A nanobody against a DUF4907 protein, residue by residue

A glutamate on a helix of the target, a DUF4907 domain-containing protein, made an unusual meeting point: the starting nanobody reached it with CDR1, CDR2, CDR3 and even its framework. Every structure and outcome here was computed, and none has been confirmed by experiment.

Target sequence: MFRKRWVWFLFIIGLVAVSFYFWKSRSSSYEVSVFKTDIGWGYQISNQGKPYIRQPMIPGIDGEKGFKDAEQAEAAGKLVLHKIENQEFPPSLTVEELKELGVEIP

Starting nanobody: QLQLVESGGGLVQAGGSMRLSCAASGSFGPSISGWHRQAPGKQRELVAAIFDDYLNYDDSVKGRFTISRDNTKNTVYLQMNSLKVEDTAVYYCARRVVSSITLTLYWGQGTQVTVSS

Numbering runs sequentially along each chain, with no antibody scheme. That glutamate was the target's E100, on a largely helical surface where charged residues accompanied the leucines L79 and L101. Each trial mutated the baseline, meaning the best design so far, and was compared with it.

After N56K, in CDR2, the binder showed a large loss in predicted affinity. Its N56 had hydrogen-bonded to the backbone of target E100 and rested against target L101 and G102. With lysine, no reliable binding arrangement emerged. A long, charged side chain may be unable to replace a short amide so close to the target's backbone.

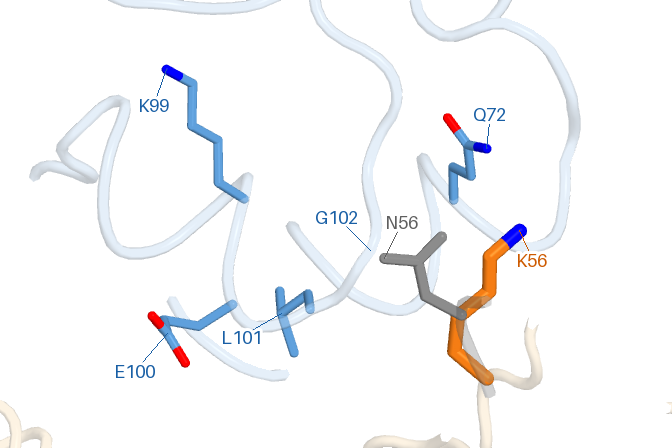
N56K near target E100, L101 and G102, with the old side chain gray, the new one orange and target residues blue. The close-ups each come from a single predicted structure, whose polar contacts are dashed; the text counts only contacts that most of the models share.

The next mutation was I32Y, in CDR1, and the modelled hold was far looser. The binder's I32 had touched target E97 and E100. The tyrosine variant could not be placed with confidence, so crowding by the larger ring is only a plausible explanation.

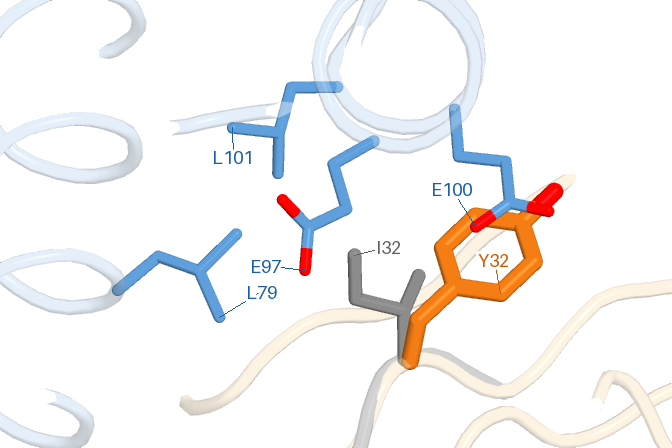
I32Y laid onto the earlier design's pose, beside target L79, E97, E100 and L101.

With T102G, in CDR3, binding was predicted to improve, and this became the baseline. Threonine had made no lasting contact, and glycine only grazed target E88. The gains lay nearby: binder S100 formed a backbone-to-backbone hydrogen bond with target N86, binder L103 met target K83, and binder V98 traded target L79 for N86. Glycine's backbone freedom may have let the loop settle against the target.

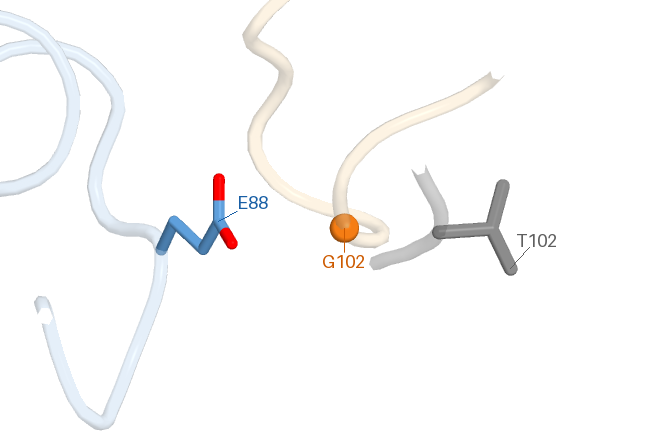
T102G beside target E88.

Due to L103S, the computed interaction was greatly reinforced, and the mutation was carried forward. Leucine had leaned on target K83 and E97, whereas serine hydrogen-bonded to target E88 and E97. A small hydroxyl probably suited these acidic neighbours better than a hydrocarbon. Binder P30 also gained contact with target N86, and binder S100 with target Q87.

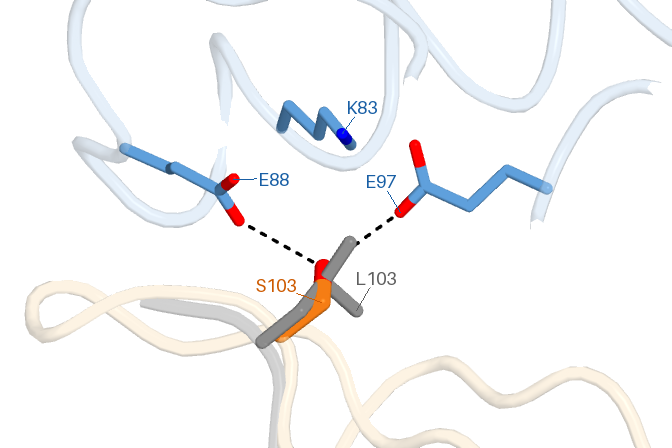
L103S among target K83, E88 and E97.

In terms of predicted binding, G102A was a large step backward. The binder's glycine had only brushed target E88, yet adding a methyl group left no trustworthy model of the complex. So faint a contact hardly explains the loss, which may instead reflect a loop shape that favors glycine.

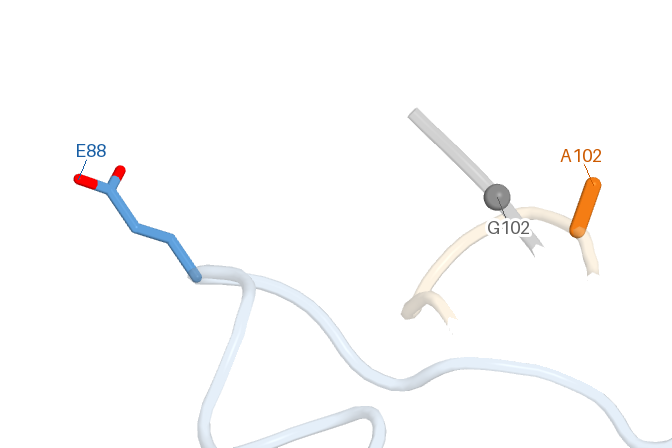
G102A next to target E88.

After Y54W, in CDR2, expected affinity fell sharply. In this baseline, the tyrosine lay against target E71, E74, A75 and K78 and hydrogen-bonded to E74. Tryptophan kept E71 and A75 but shifted toward target Q72 and L101, bonding to the latter's backbone. Binder D52 stopped packing against target H82, and binder N56 lost a hydrogen bond to the backbone of target K99, suggesting that the bulkier ring unsettled its neighbours.

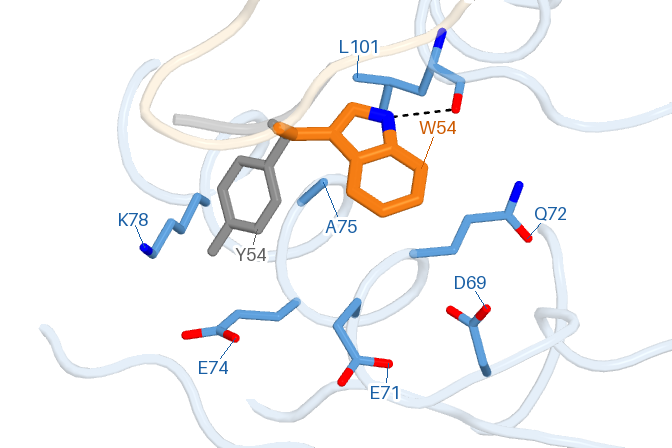
Y54W with target residues including E71, E74, A75 and L101.

The mutation R96K, in CDR3, gave a looser predicted hold. Arginine had spanned target E97 and E100, forming a salt bridge with E100. Lysine paired with E97 instead, while binder S103 lost its hydrogen bond to that glutamate. Positive charge alone was apparently not enough.

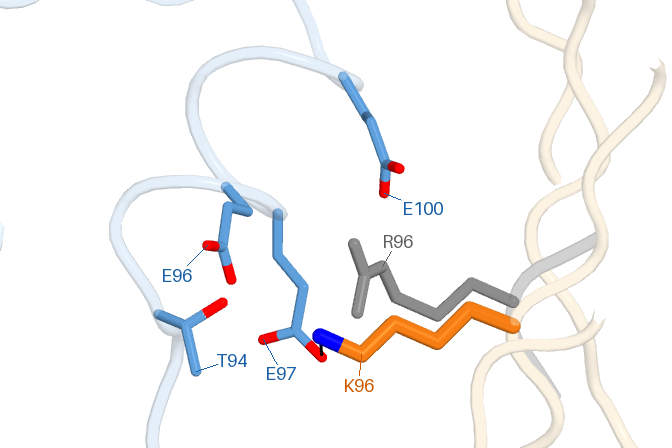
R96K facing target E96, E97 and E100.

With R96N, modelled binding was severely compromised. Asparagine hydrogen-bonded to target E100 but gave up the salt bridge and the contact with target E97, and CDR2 contacts shifted too. A short, neutral amide seemed a poor match for this acidic patch.

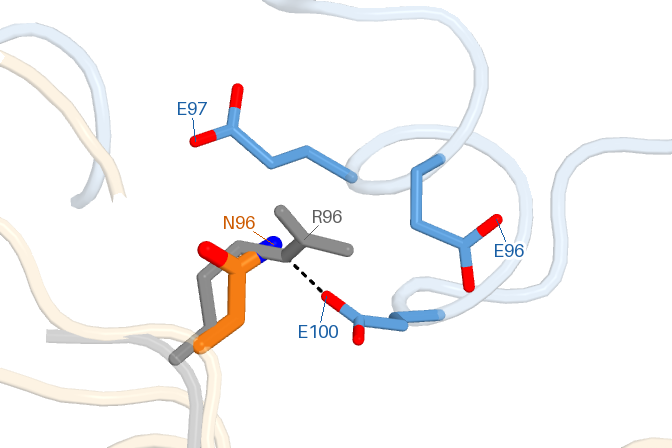
R96N near target E96, E97 and E100.

Due to G102H+S103H, the predicted interaction was badly undermined. Binder H102 found no steady partner, while H103 kept a hydrogen bond to target E88 but lacked serine's bond to target E97. Binder P30 also parted from target N86. Either mutation, or both, could have been responsible.

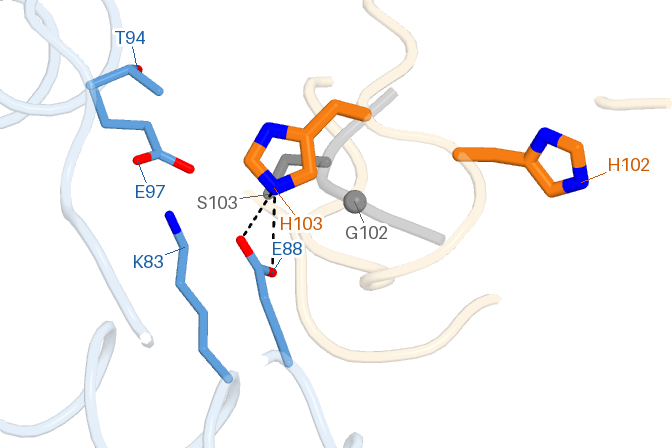
G102H+S103H with target K83, E88, T94 and E97.

For computed binding, R96H was a step backward. Histidine touched target E96, E97 and E100 and hydrogen-bonded to E100, but made no salt bridge. Taken with lysine and asparagine, this suggested that the patch favored arginine's combination of reach, charge and a broad hydrogen-bonding tip.

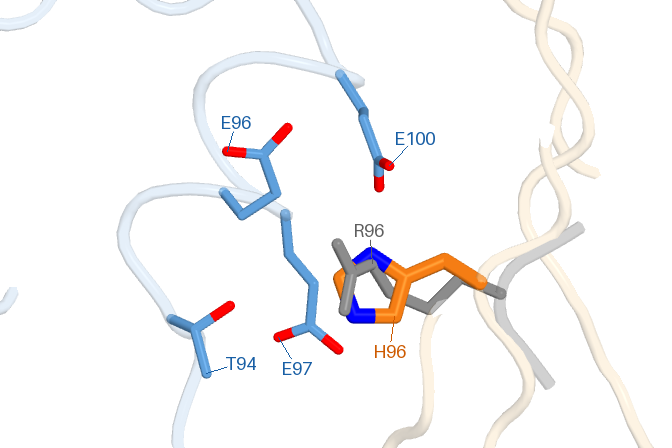
R96H alongside target E96, E97 and E100.

After Y54H+S99D, the binder lost predicted affinity. Histidine bonded to the backbone of target E71 but gave up tyrosine's hydrogen bond to target E74 and its contact with K78. In CDR3, serine had skimmed target N86 and E88, and aspartate skimmed only N86. Binder D52 also left target H82 for a salt bridge with K78. The cost could not be assigned to either mutation alone.

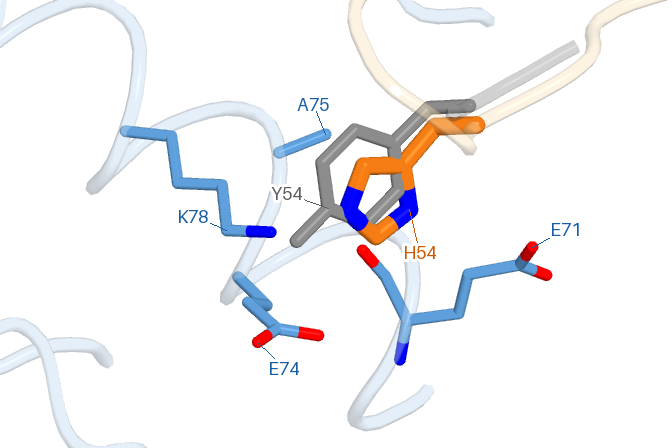
Y54H beside target E71, E74, A75 and K78.

Next came F51E, in CDR2, and the computed hold was much looser. Phenylalanine had nestled among target K78, L79, H82 and L101. The glutamate variant had no dependable placement, possibly because burying a charge against leucines is costly.

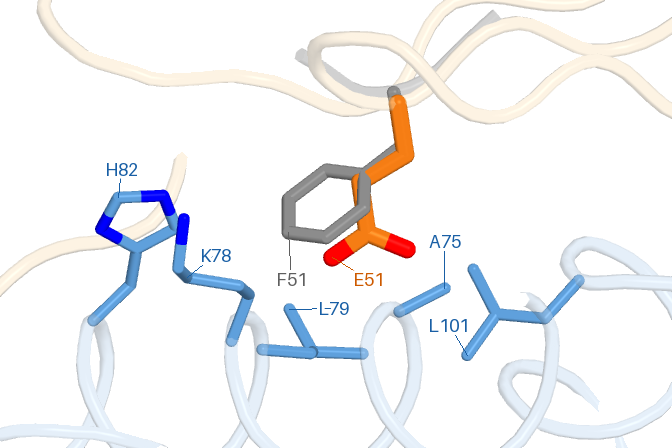
F51E laid onto the earlier design's pose, among target K78, L79, H82 and L101.

With F51R+S100N, binding was expected to be heavily compromised. No convincing complex remained to compare with the phenylalanine's packing or with serine's backbone bond to target N86 and contact with Q87. Another charge facing the target's leucines was a likely problem, though the pair left each mutation's share unresolved.

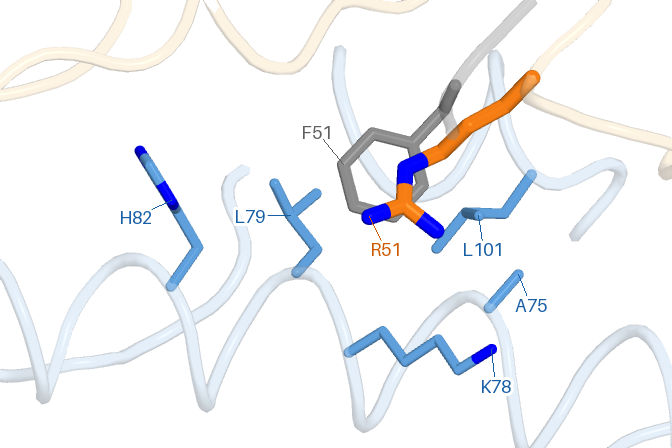
F51R near target K78, L79, H82 and L101.

Due to Y54N, the modelled interaction was weakened. Of tyrosine's partners, asparagine kept only target A75, and binder D52 again swapped target H82 for K78. The small amide probably covered too little of the helix.

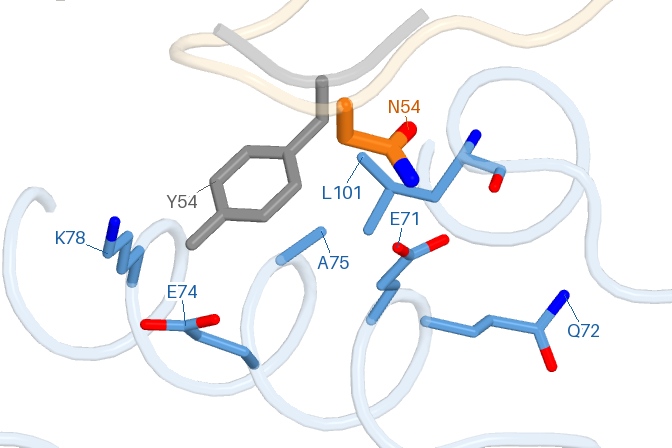
Y54N with target residues including E71, E74, A75 and K78.

In terms of predicted binding, V98Y in CDR3 was a major setback. Valine had sat against target K83 and N86. Tyrosine kept K83, reached target L79 and hydrogen-bonded to target E97, but lost N86. Binder P30 lost N86 as well, and binder D52 left target H82. Making room for the ring may have cost more than its new contacts returned.

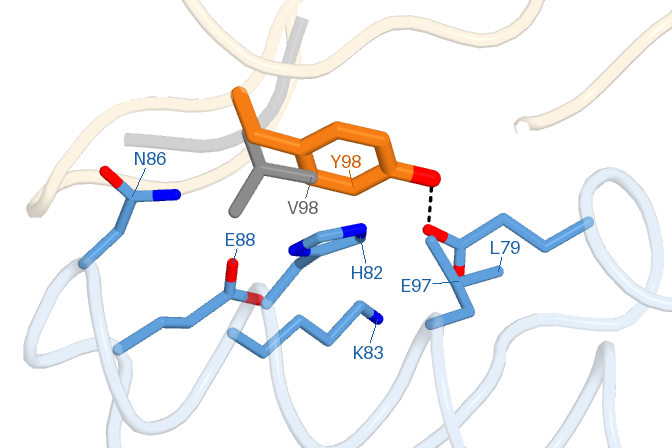
V98Y among target L79, K83, N86 and E97.

After F28T+F51L, the binder gained predicted affinity, and both mutations entered the baseline. Binder position 28, in CDR1, had no stable target contact before or after. Leucine at 51 kept target L79 and L101 while releasing K78 and H82. Binder Y54 moved from target E74 and K78 to Q72 and a hydrogen bond with the L101 backbone, and the binder's framework L46 met target E100. A smaller hydrophobic residue may have fitted better, but neither mutation was tested alone.

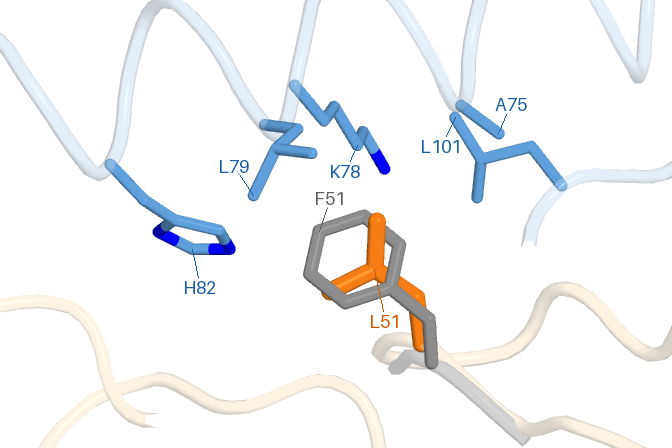
F51L beside target K78, L79, H82 and L101.

The mutation G102L made the modelled hold far looser. Leucine, like glycine, scarcely reached target E88, but binder S100 lost its backbone bond to target N86 and its contact with Q87, and binder P30 lost N86. This again suggested that glycine mattered through the shape of the loop.

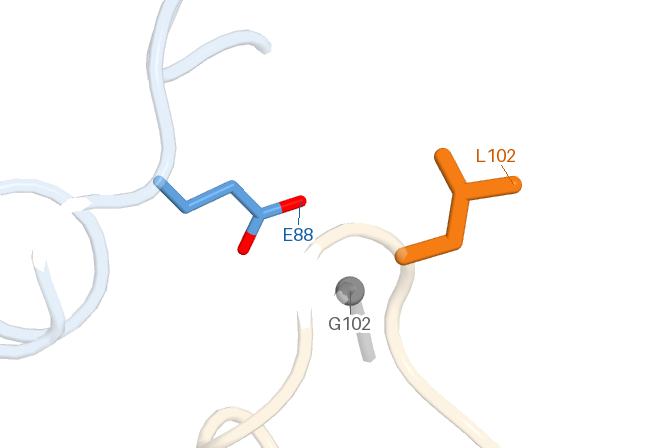
G102L close to target E88.

With Y54H alone, predicted binding was essentially untouched, and the baseline kept its tyrosine. Histidine lost target Q72 but preserved contact with E71, A75 and L101, including the bond to the L101 backbone. Binder K62 also no longer sat near the like-charged target K68. In this setting, either ring seemed able to do the job.

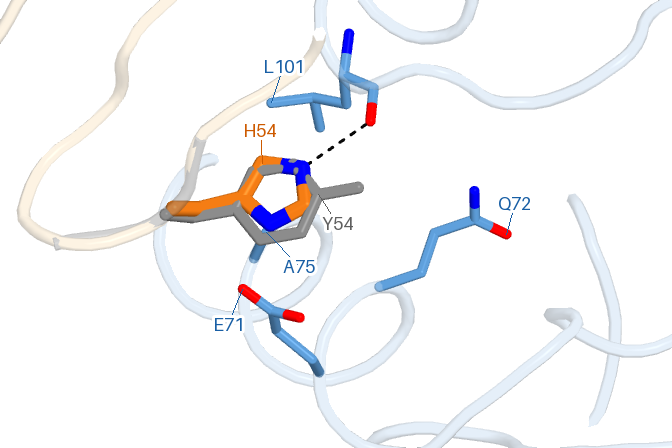
Y54H with target E71, Q72, A75 and L101.

Due to S33M+D53G, in CDR1 and CDR2, the computed interaction was undermined. Neither position held a persistent target contact before or after, yet binder S103 lost its hydrogen bonds to target E88. The effect was presumably indirect, and the contacts do not reveal which mutation caused it.

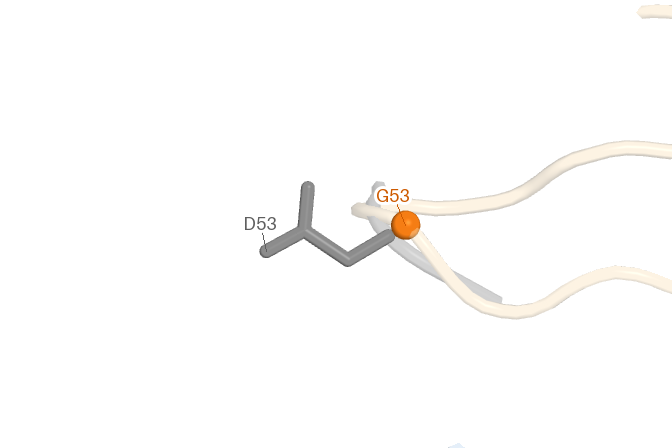
D53G, with no target residue close enough to be drawn.

The best design of the series carried F28T+F51L+T102G+L103S. It ranked far above the start in predicted binding, and its interface was modelled with confidence.

Final nanobody: QLQLVESGGGLVQAGGSMRLSCAASGSTGPSISGWHRQAPGKQRELVAAILDDYLNYDDSVKGRFTISRDNTKNTVYLQMNSLKVEDTAVYYCARRVVSSIGSTLYWGQGTQVTVSS

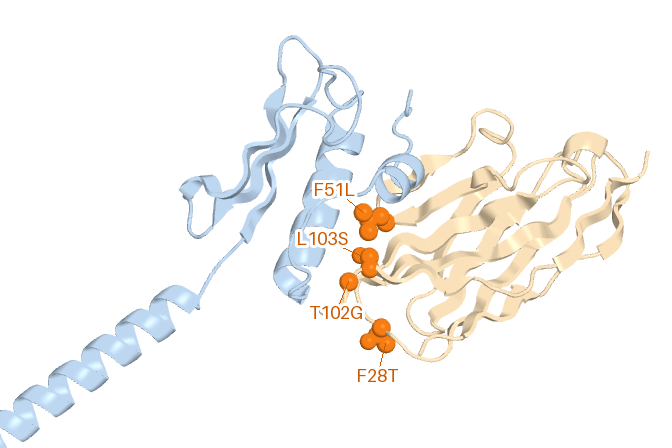
The whole final complex, with the target pale blue, the binder pale orange and side chains that differ from the start as orange spheres.

The predictions favor a binder that meets this target's glutamates with polar groups and its leucines with hydrophobic ones. In CDR3, that means arginine at 96 for a salt bridge with target E100, compact valine at 98 against target K83, and serine at 103 for hydrogen bonds to target E88 and E97. Glycine at binder position 102 appears to help the backbone of binder S100 pair with target N86.

In CDR2, they favor a hydrophobic residue at 51 against target L79 and L101, aspartate at 52 beside target H82, a modest hydrogen-bonding ring at 54, and asparagine at 56 for the backbone of target E100. On the binder, they argue against charge at 51, lysine at 56, tyrosine at 32 or 98, tryptophan or asparagine at 54, and replacing either the arginine at 96 or the glycine at 102.